The target was the bacterial addiction module toxin RelE: MINSPCYNWHSVDERPVRWMGSSLDDLKEFPREVMQSMGHALDDAQRGGKSHHAKPLVGFGGAGVLEVVENHDGDTYRAVYTVKFEEAIYVLHAFQKKSRSGIKTSQGDLQKIERRLREARELHEEWRKHQDERG

The starting binder was a nanobody, numbered sequentially along its chain: EVQLVESGGGLVQPGGSLRLSCAASGGTIILATMGWFRQAPGKEREFVAAIKVINGRTAYADSVKGRFTISADNSKNTAYLQMNSLKPEDTAVYYCAKPDRGQPPDWGQGTLVTVSS

Predicted complex (target, then binder):
Amino acid sequence: MINSPCYNWHSVDERPVRWMGSSLDDLKEFPREVMQSMGHALDDAQRGGKSHHAKPLVGFGGAGVLEVVENHDGDTYRAVYTVKFEEAIYVLHAFQKKSRSGIKTSQGDLQKIERRLREARELHEEWRKHQDERG
Amino acid sequence: EVQLVESGGGLVQPGGSLRLSCAASGGTIILATMGWFRQAPGKEREFVAAIKVINGRTAYADSVKGRFTISADNSKNTAYLQMNSLKPEDTAVYYCAKPDRGQPPDWGQGTLVTVSS
Repeated sequence: MINSPCYNWHSVDERPVRWMGSSLDDLKEFPREVMQSMGHALDDAQRGGKSHHAKPLVGFGGAGVLEVVENHDGDTYRAVYTVKFEEAIYVLHAFQKKSRSGIKTSQGDLQKIERRLREARELHEEWRKHQDERG
Repeated sequence: EVQLVESGGGLVQPGGSLRLSCAASGGTIILATMGWFRQAPGKEREFVAAIKVINGRTAYADSVKGRFTISADNSKNTAYLQMNSLKPEDTAVYYCAKPDRGQPPDWGQGTLVTVSS
């Protein structure tokens, strides 16, 4: 049984962020201003709100998946995350699109988002099962 | 992969002040919640203070409110704990930590603060 005050980190946040795959490492490579913008969007989501810059991801809106887009020095950066799971905000993917690539998300990025969303659903269901066993 | 190193501990008289530092390397703290914890001899580790770096929100244990201040400087990739009006019961090894996944952190060596006459 762990009863340490260190588990009260939630006193500043309601839901933690869970980074799927390499999403944290990928986001850390973004320019500092981009990281700050995306950090604010995630902070809003953690507290049950929605950033004005966050929009439902096309093709995923019913699944509670949002996208934040930030333009910086001619490049576009995107972060994709879940908001419907009560235990955590799952960051599915963070990636850069060069200006010549247009605004459409590549098939590779979409496949990664889809796979990590399935993985997040599995983690959610595991979490729910542990809650039921305790309850 | 982010490594945290605590420093700034020492021997101080009651009523004195110390500033602890938690320097991060191998990654940025901008997306983190940074925390300070302490463990006195024979006691369990207890929460002291936390700051969510992106928005500056803080939380404090009741025993330190009004005396301790947590802060972060993104440009130096460092969190700080300013400890004022120190009391003998503040004597402990102080640890900084950041949550990576909602699990207990891997604790480092800490920095010893001794408040004694």

All structures were computed, and each mutation's effect was deduced from how a model rated the interface, without experimental measurement.

## Trial 1: Arg57 and Pro99

Tyrosine in place of the binder's Arg57 (CDR2) and tryptophan in place of Pro99 (CDR3) were predicted to impair binding. Arg57 had rested against the target's like-charged Arg47, and Pro99 against its Trp9. The variant could not be placed reliably, so crowding by the larger rings was only a conjecture.

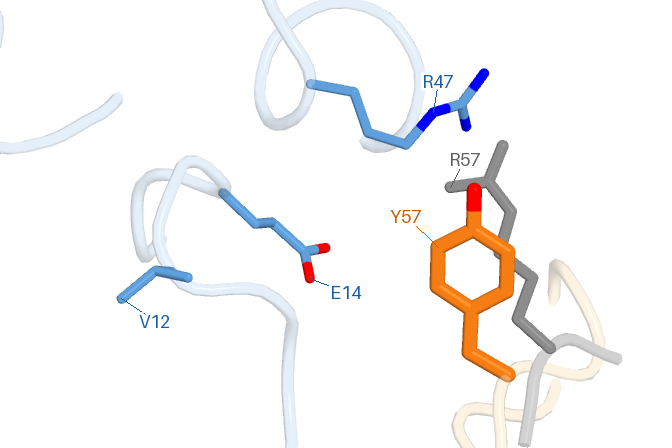
Tyrosine in place of Arg57 (old side chain gray, new orange), with target Val12, Glu14 and Arg47 in blue. Throughout, dashed lines are the polar contacts of just the one model drawn; the discussion ignores those that don't recur across predictions.

## Trial 2: Ala97 and Lys98

With glycine in place of Ala97 and phenylalanine in place of Lys98, both in CDR3, computed binding hardly moved. Neither new residue held a steady contact. The binder shifted, losing packing on target Trp9 through Phe37, Ala97 and Pro99, and on target Trp19 through Leu31. Its Lys52 and Phe47 reached target Trp9 and Tyr7 respectively, perhaps compensating.

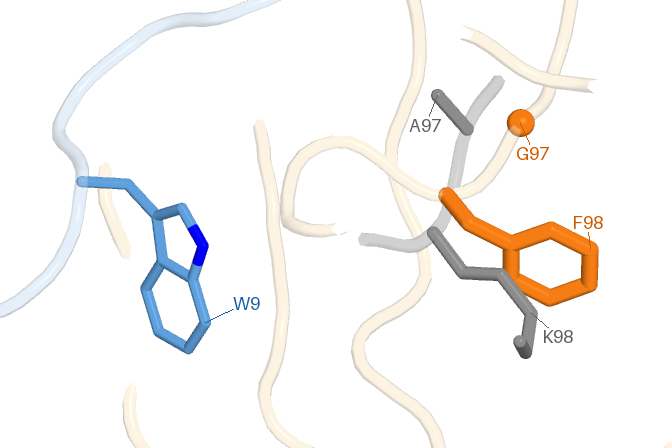
Glycine in place of Ala97 and phenylalanine in place of Lys98, with target Trp9.

## Trial 3: Ala59 and Pro104

Phenylalanine in place of Ala59 (CDR2) and tyrosine in place of Pro104 (CDR3) left predicted binding about level. Neither position had made much contact. In a shifted pose, the new rings met the target's Trp9 and Met1 respectively, but the added packing brought no evident benefit.

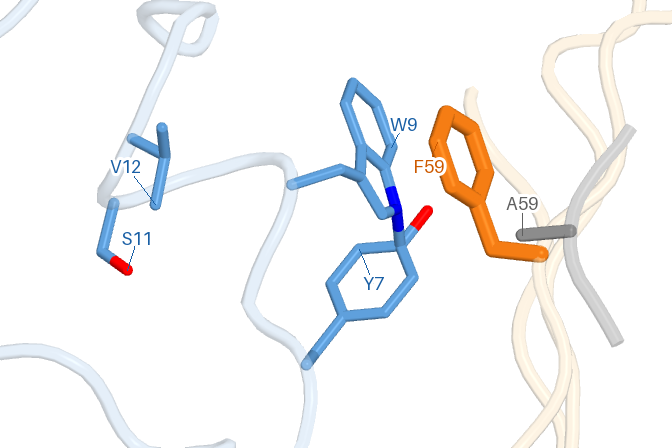
Phenylalanine in place of Ala59, with target Tyr7, Trp9, Ser11 and Val12.

## Trial 4: Lys52 and Pro105

Computed binding went down sharply with asparagine in place of Lys52 (CDR2) and tryptophan in place of Pro105 (CDR3). The lysine had formed salt bridges with target Asp13 and Asp43 and a hydrogen bond to Gln46, whereas the proline only grazed target Cys6. No dependable pose emerged. Short, neutral asparagine cannot form salt bridges, a plausible cause, although the tryptophan may have contributed.

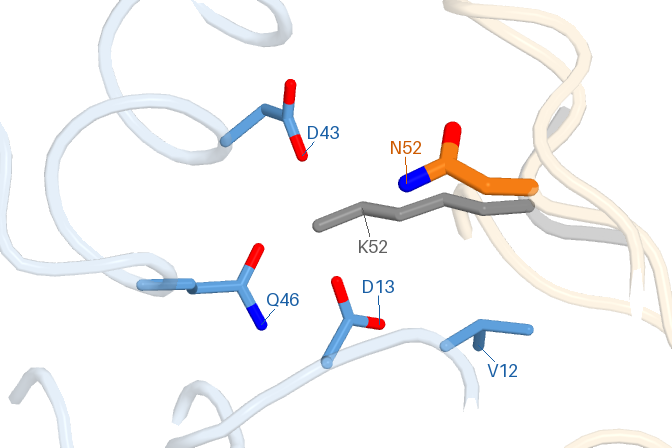
Asparagine in place of Lys52, overlaid on the earlier pose, with target Val12, Asp13, Asp43 and Gln46.

## Trial 5: Ile54 and Lys98

Leucine in place of Ile54 (CDR2), together with tyrosine in place of Lys98, was predicted to impair binding. Ile54 had lain along a target helix at Gln36, Gly39, His40 and Asp43, while Lys98 merely brushed target Trp9. Leucine's different branching may have fitted that helix poorly, but the variant's placement was too uncertain to tell.

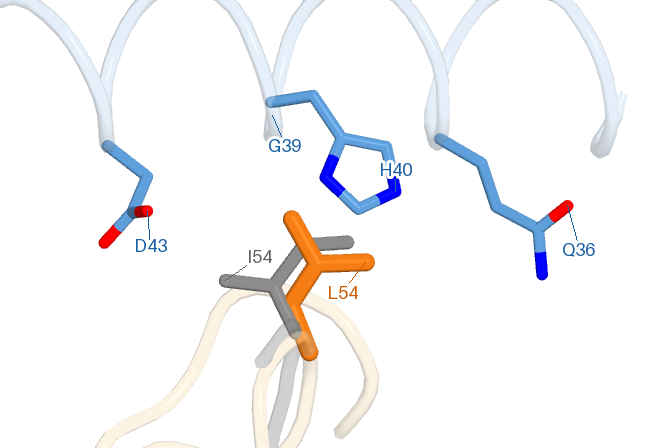
Leucine in place of Ile54, with target Gln36, Gly39, His40 and Asp43.

## Trial 6: Gly35 and Pro99

Proline in place of Gly35 (CDR1) and alanine in place of Pro99 were predicted to improve binding, and this variant replaced the starting design as the current lead. Pro35 made no steady contact, while position 99 moved from target Trp9 to Tyr7. As the binder shifted, Leu31 left target Trp19 and Lys98 neared the like-charged target Lys28, but Ile30 packing and an Asn74 backbone hydrogen bond engaged target Arg32. Moving a rigid proline may have let the loops settle differently.

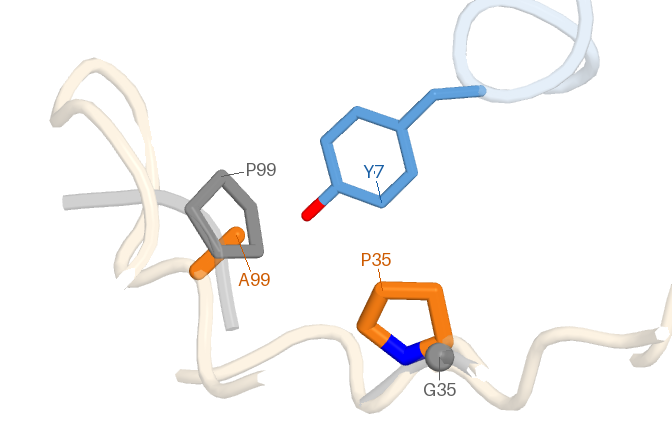
Alanine in place of Pro99 and proline in place of Gly35, with the old binder overlaid on the new pose beside target Tyr7.

## Trial 7: Leu31 and Arg57

Serine in place of Leu31 (CDR1) and glutamine in place of Arg57 sent computed binding far down. In the current lead, Leu31 skimmed the target's Leu24, Leu27, Met35 and Gly39, and Arg57 formed a salt bridge with its Glu14. Losing either the hydrophobic cover or the charge could have mattered, but the model found no convincing pose.

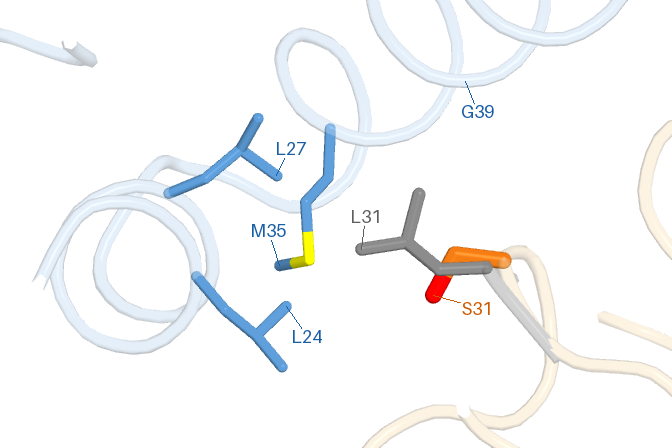
Serine in place of Leu31, overlaid on the earlier pose, with target Leu24, Leu27, Met35 and Gly39.

## Trial 8: Pro35 and Arg101

Computed binding went up greatly with glycine back in place of Pro35 and methionine in place of Arg101 (CDR3). This became the current lead, retaining Ala99. Arg101 had packed on target Val17 and hydrogen-bonded to Gln46. In a shifted pose, methionine gave up that bond, kept the Val17 contact and a backbone hydrogen bond to target Trp19, and added packing on target Gly39, Leu42 and Asp43. A flexible, nonpolar chain probably suited this site between strand and helix, although the restored glycine, which just touched target Trp9, may also have helped.

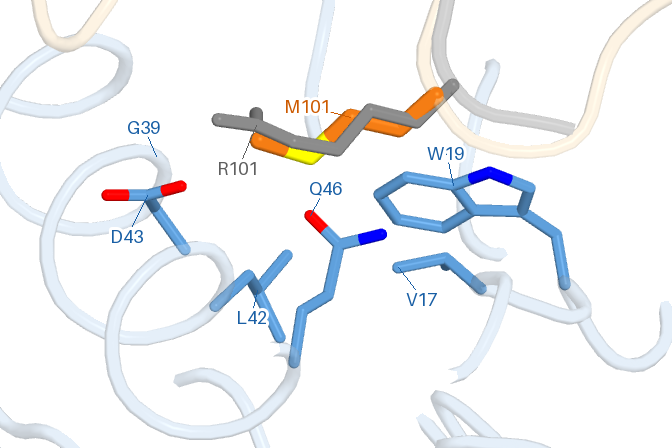
Methionine in place of Arg101, with target Val17, Trp19, Gly39, Leu42, Asp43 and Gln46.

## Trial 9: Ile30 and Met101

Tyrosine in place of Ile30 (CDR1) and tryptophan in place of Met101 were predicted to impair binding. Tyr30 traded packing on target Arg32 for packing and a hydrogen bond at His40. Trp101 lost target Leu42 and Asp43, and the binder's Ile54 lost target Gln36. The rigid indole may have been unable to follow methionine's path.

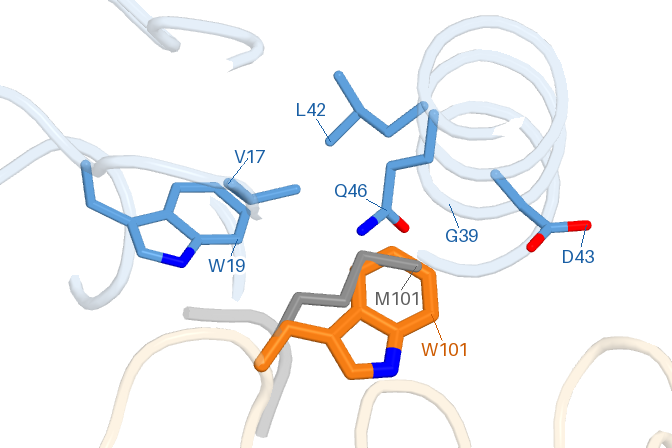
Tryptophan in place of Met101, with target Val17, Trp19, Gly39, Leu42, Asp43 and Gln46.

## Trial 10: Ile51 and Pro105

With leucine in place of Ile51 (CDR2) and alanine in place of Pro105, computed binding went down. Position 51 had no steady contact in either form, but Ala105 scarcely reached target Trp9, on which proline had packed. The binder shifted, its Ala50 also left Trp9, and its Lys52 switched from target Glu14 to Asp13. Thinner packing around Trp9 was a possible cause.

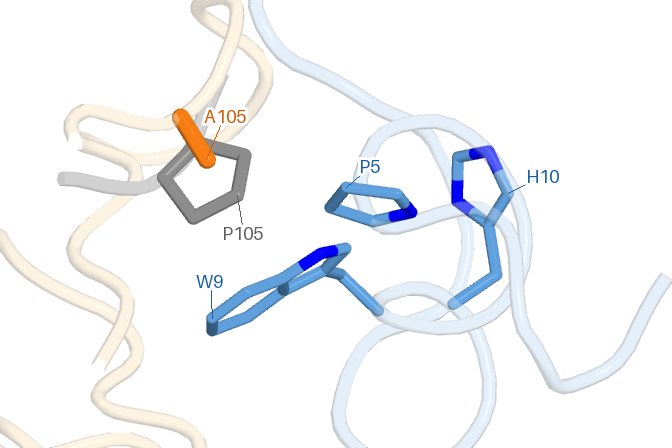
Alanine in place of Pro105, with target Pro5, Trp9 and His10.

## Trial 11: Leu31 and Ala97

Isoleucine in place of Leu31 and asparagine in place of Ala97 made little difference to computed binding. Position 31 loosened its contact with target Met35, and both position 97 and the binder's Phe37 stopped packing on target Trp9. The contacts did not explain why these losses were tolerated.

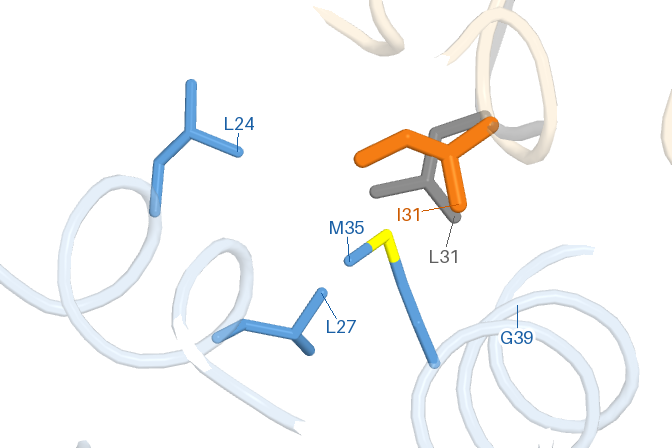
Isoleucine in place of Leu31, with target Leu24, Leu27, Met35 and Gly39.

## Trial 12: Met34 and Met101

Computed binding went down with phenylalanine in place of both Met34 (CDR1) and Met101. Position 34 lost only a faint contact with target Trp9. Phe101 packed on target Val17, Trp19 and Leu42 but missed Gly39 and Asp43, again suggesting that a ring followed the helix less well than methionine.

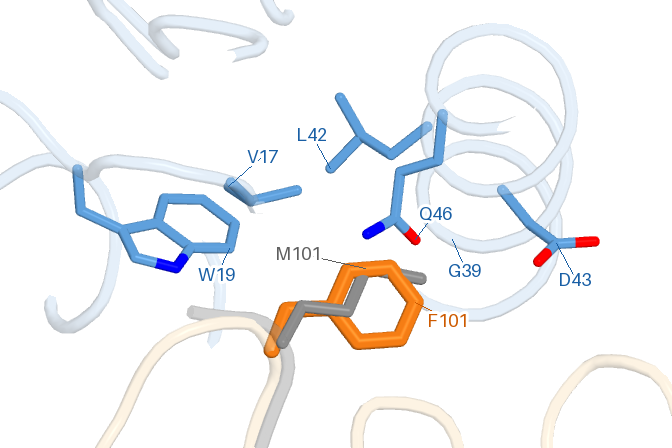
Phenylalanine in place of Met101, with target Val17, Trp19, Gly39, Leu42, Asp43 and Gln46.

## Trial 13: Thr28 and Ile54

Glutamate in place of Thr28 (CDR1) and glycine in place of Ile54 were predicted to impair binding severely. Glu28 exchanged packing on target Met35 for a salt bridge with Arg32. Gly54 made a backbone hydrogen bond to target His40 but lost all of isoleucine's packing, while the binder's Ile30 and Met101 left target Arg32 and Gly39 respectively. The new polar bonds apparently could not replace close packing along the helix.

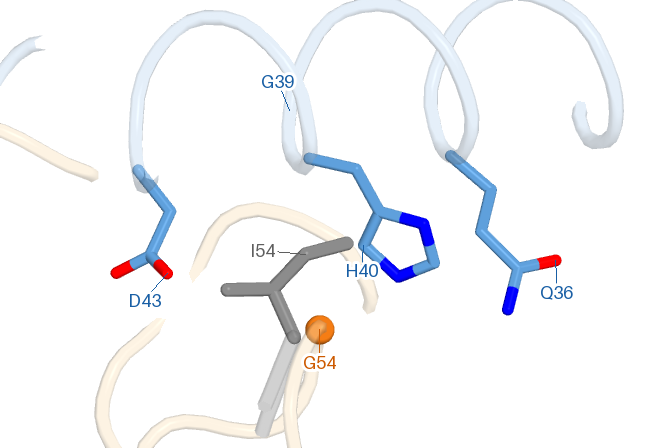
Glycine in place of Ile54, with target Gln36, Gly39, His40 and Asp43.

## Trial 14: Ile30 and Met101

Glutamate in place of Ile30, combined with phenylalanine in place of Met101, drove computed binding steeply down. The pose shifted, and Glu30 hydrogen-bonded to target Gln36 but no longer packed on Arg32. Phe101 packed only on the target's strand residues Val17 and Trp19. The drop exceeded that of trial 12, hinting that a charge at position 30 added a cost.

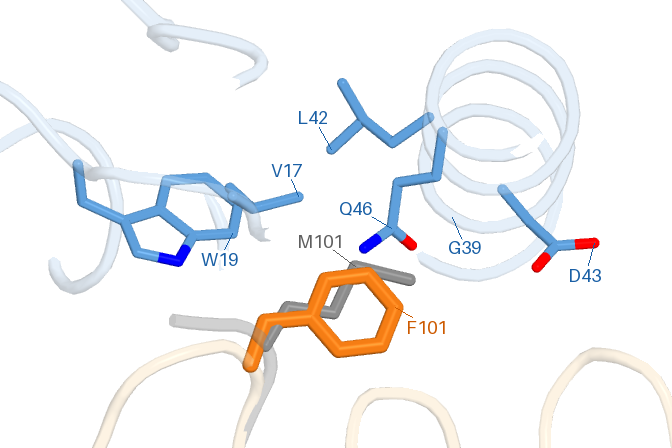
Phenylalanine in place of Met101, with target Val17, Trp19, Gly39, Leu42, Asp43 and Gln46.

## Trial 15: Ile30 and Ala50

Predicted binding was essentially unchanged by leucine in place of Ile30 and phenylalanine in place of Ala50 (CDR2). Leu30 kept target Gln36 and exchanged Arg32 for Met35, while Phe50 kept target Trp9 and added His10. Both mutations preserved nonpolar packing, which may explain the tolerance.

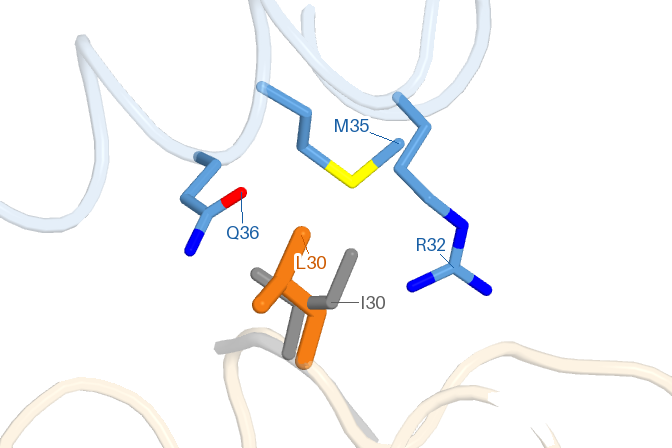
Leucine in place of Ile30, with target Arg32, Met35 and Gln36.

## Trial 16: Asp100 and Pro105

Glutamate in place of both Asp100 and Pro105 (CDR3) was predicted to impair binding. Glu100 kept the salt bridge with target Lys28 and reached Trp19 and Leu24, while Glu105 hydrogen-bonded to target Trp9. The pose shifted, however. The binder's Met101 exchanged its backbone bond to target Trp19 for bonds to Val17 and Gln46, and its Asn55 and Gln103 lost packing on target Asp43 and Leu24 respectively. This rearrangement, or placing charges against nonpolar surfaces, may have outweighed the gains.

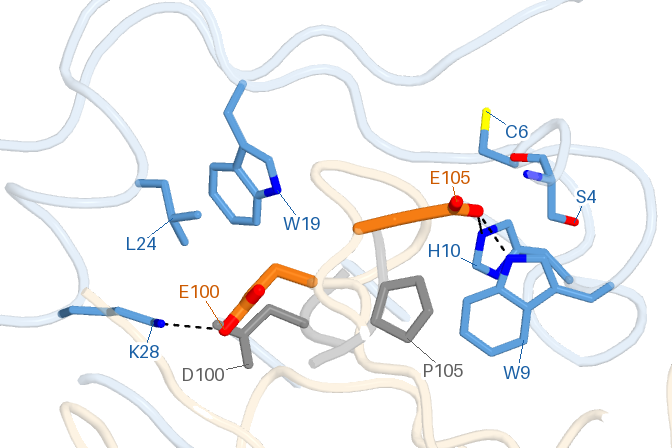
Glutamate in place of Asp100 and Pro105, with target Ser4, Cys6, Trp9, His10, Trp19, Leu24 and Lys28.

## The final design and its interface

The best design came from trial 8 and carried alanine in place of Pro99 and methionine in place of Arg101. Its interface was confidently modelled, and its computed binding was far above that of the start.

Final sequence: EVQLVESGGGLVQPGGSLRLSCAASGGTIILATMGWFRQAPGKEREFVAAIKVINGRTAYADSVKGRFTISADNSKNTAYLQMNSLKPEDTAVYYCAKADMGQPPDWGQGTLVTVSS

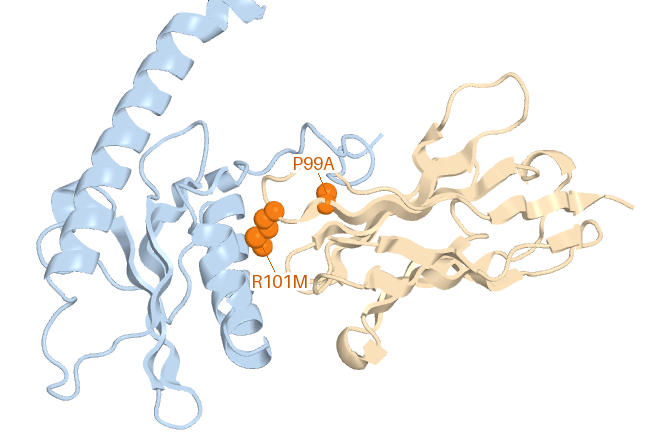
The final complex, with the target pale blue, the binder pale orange and the changed side chains as orange spheres.

Because mutations came in pairs, the preferences at individual positions remained inferences. The predictions favored a flexible, nonpolar methionine at binder position 101, spanning target Val17 and the helix at Gly39, Leu42 and Asp43. Along that helix they favored isoleucine at position 54 and aliphatic side chains at 30 and 31. The target's loop residue Trp9 was enclosed by the binder's Thr33, Phe37, Ala50, Ala97, Ala99 and Pro105, and changes at 50 and 97 were tolerated. Charged side chains had specific partners, with the binder's Lys52 meeting target Glu14 and Asp43, its Arg57 meeting Glu14, and its Asp100 meeting Lys28.

The predictions argued against aromatic rings at position 101, against replacing Ile54 or Pro105, against removing the positive charges at 52 and 57, and against trading helix packing for polar side chains at 28, 30 or 31.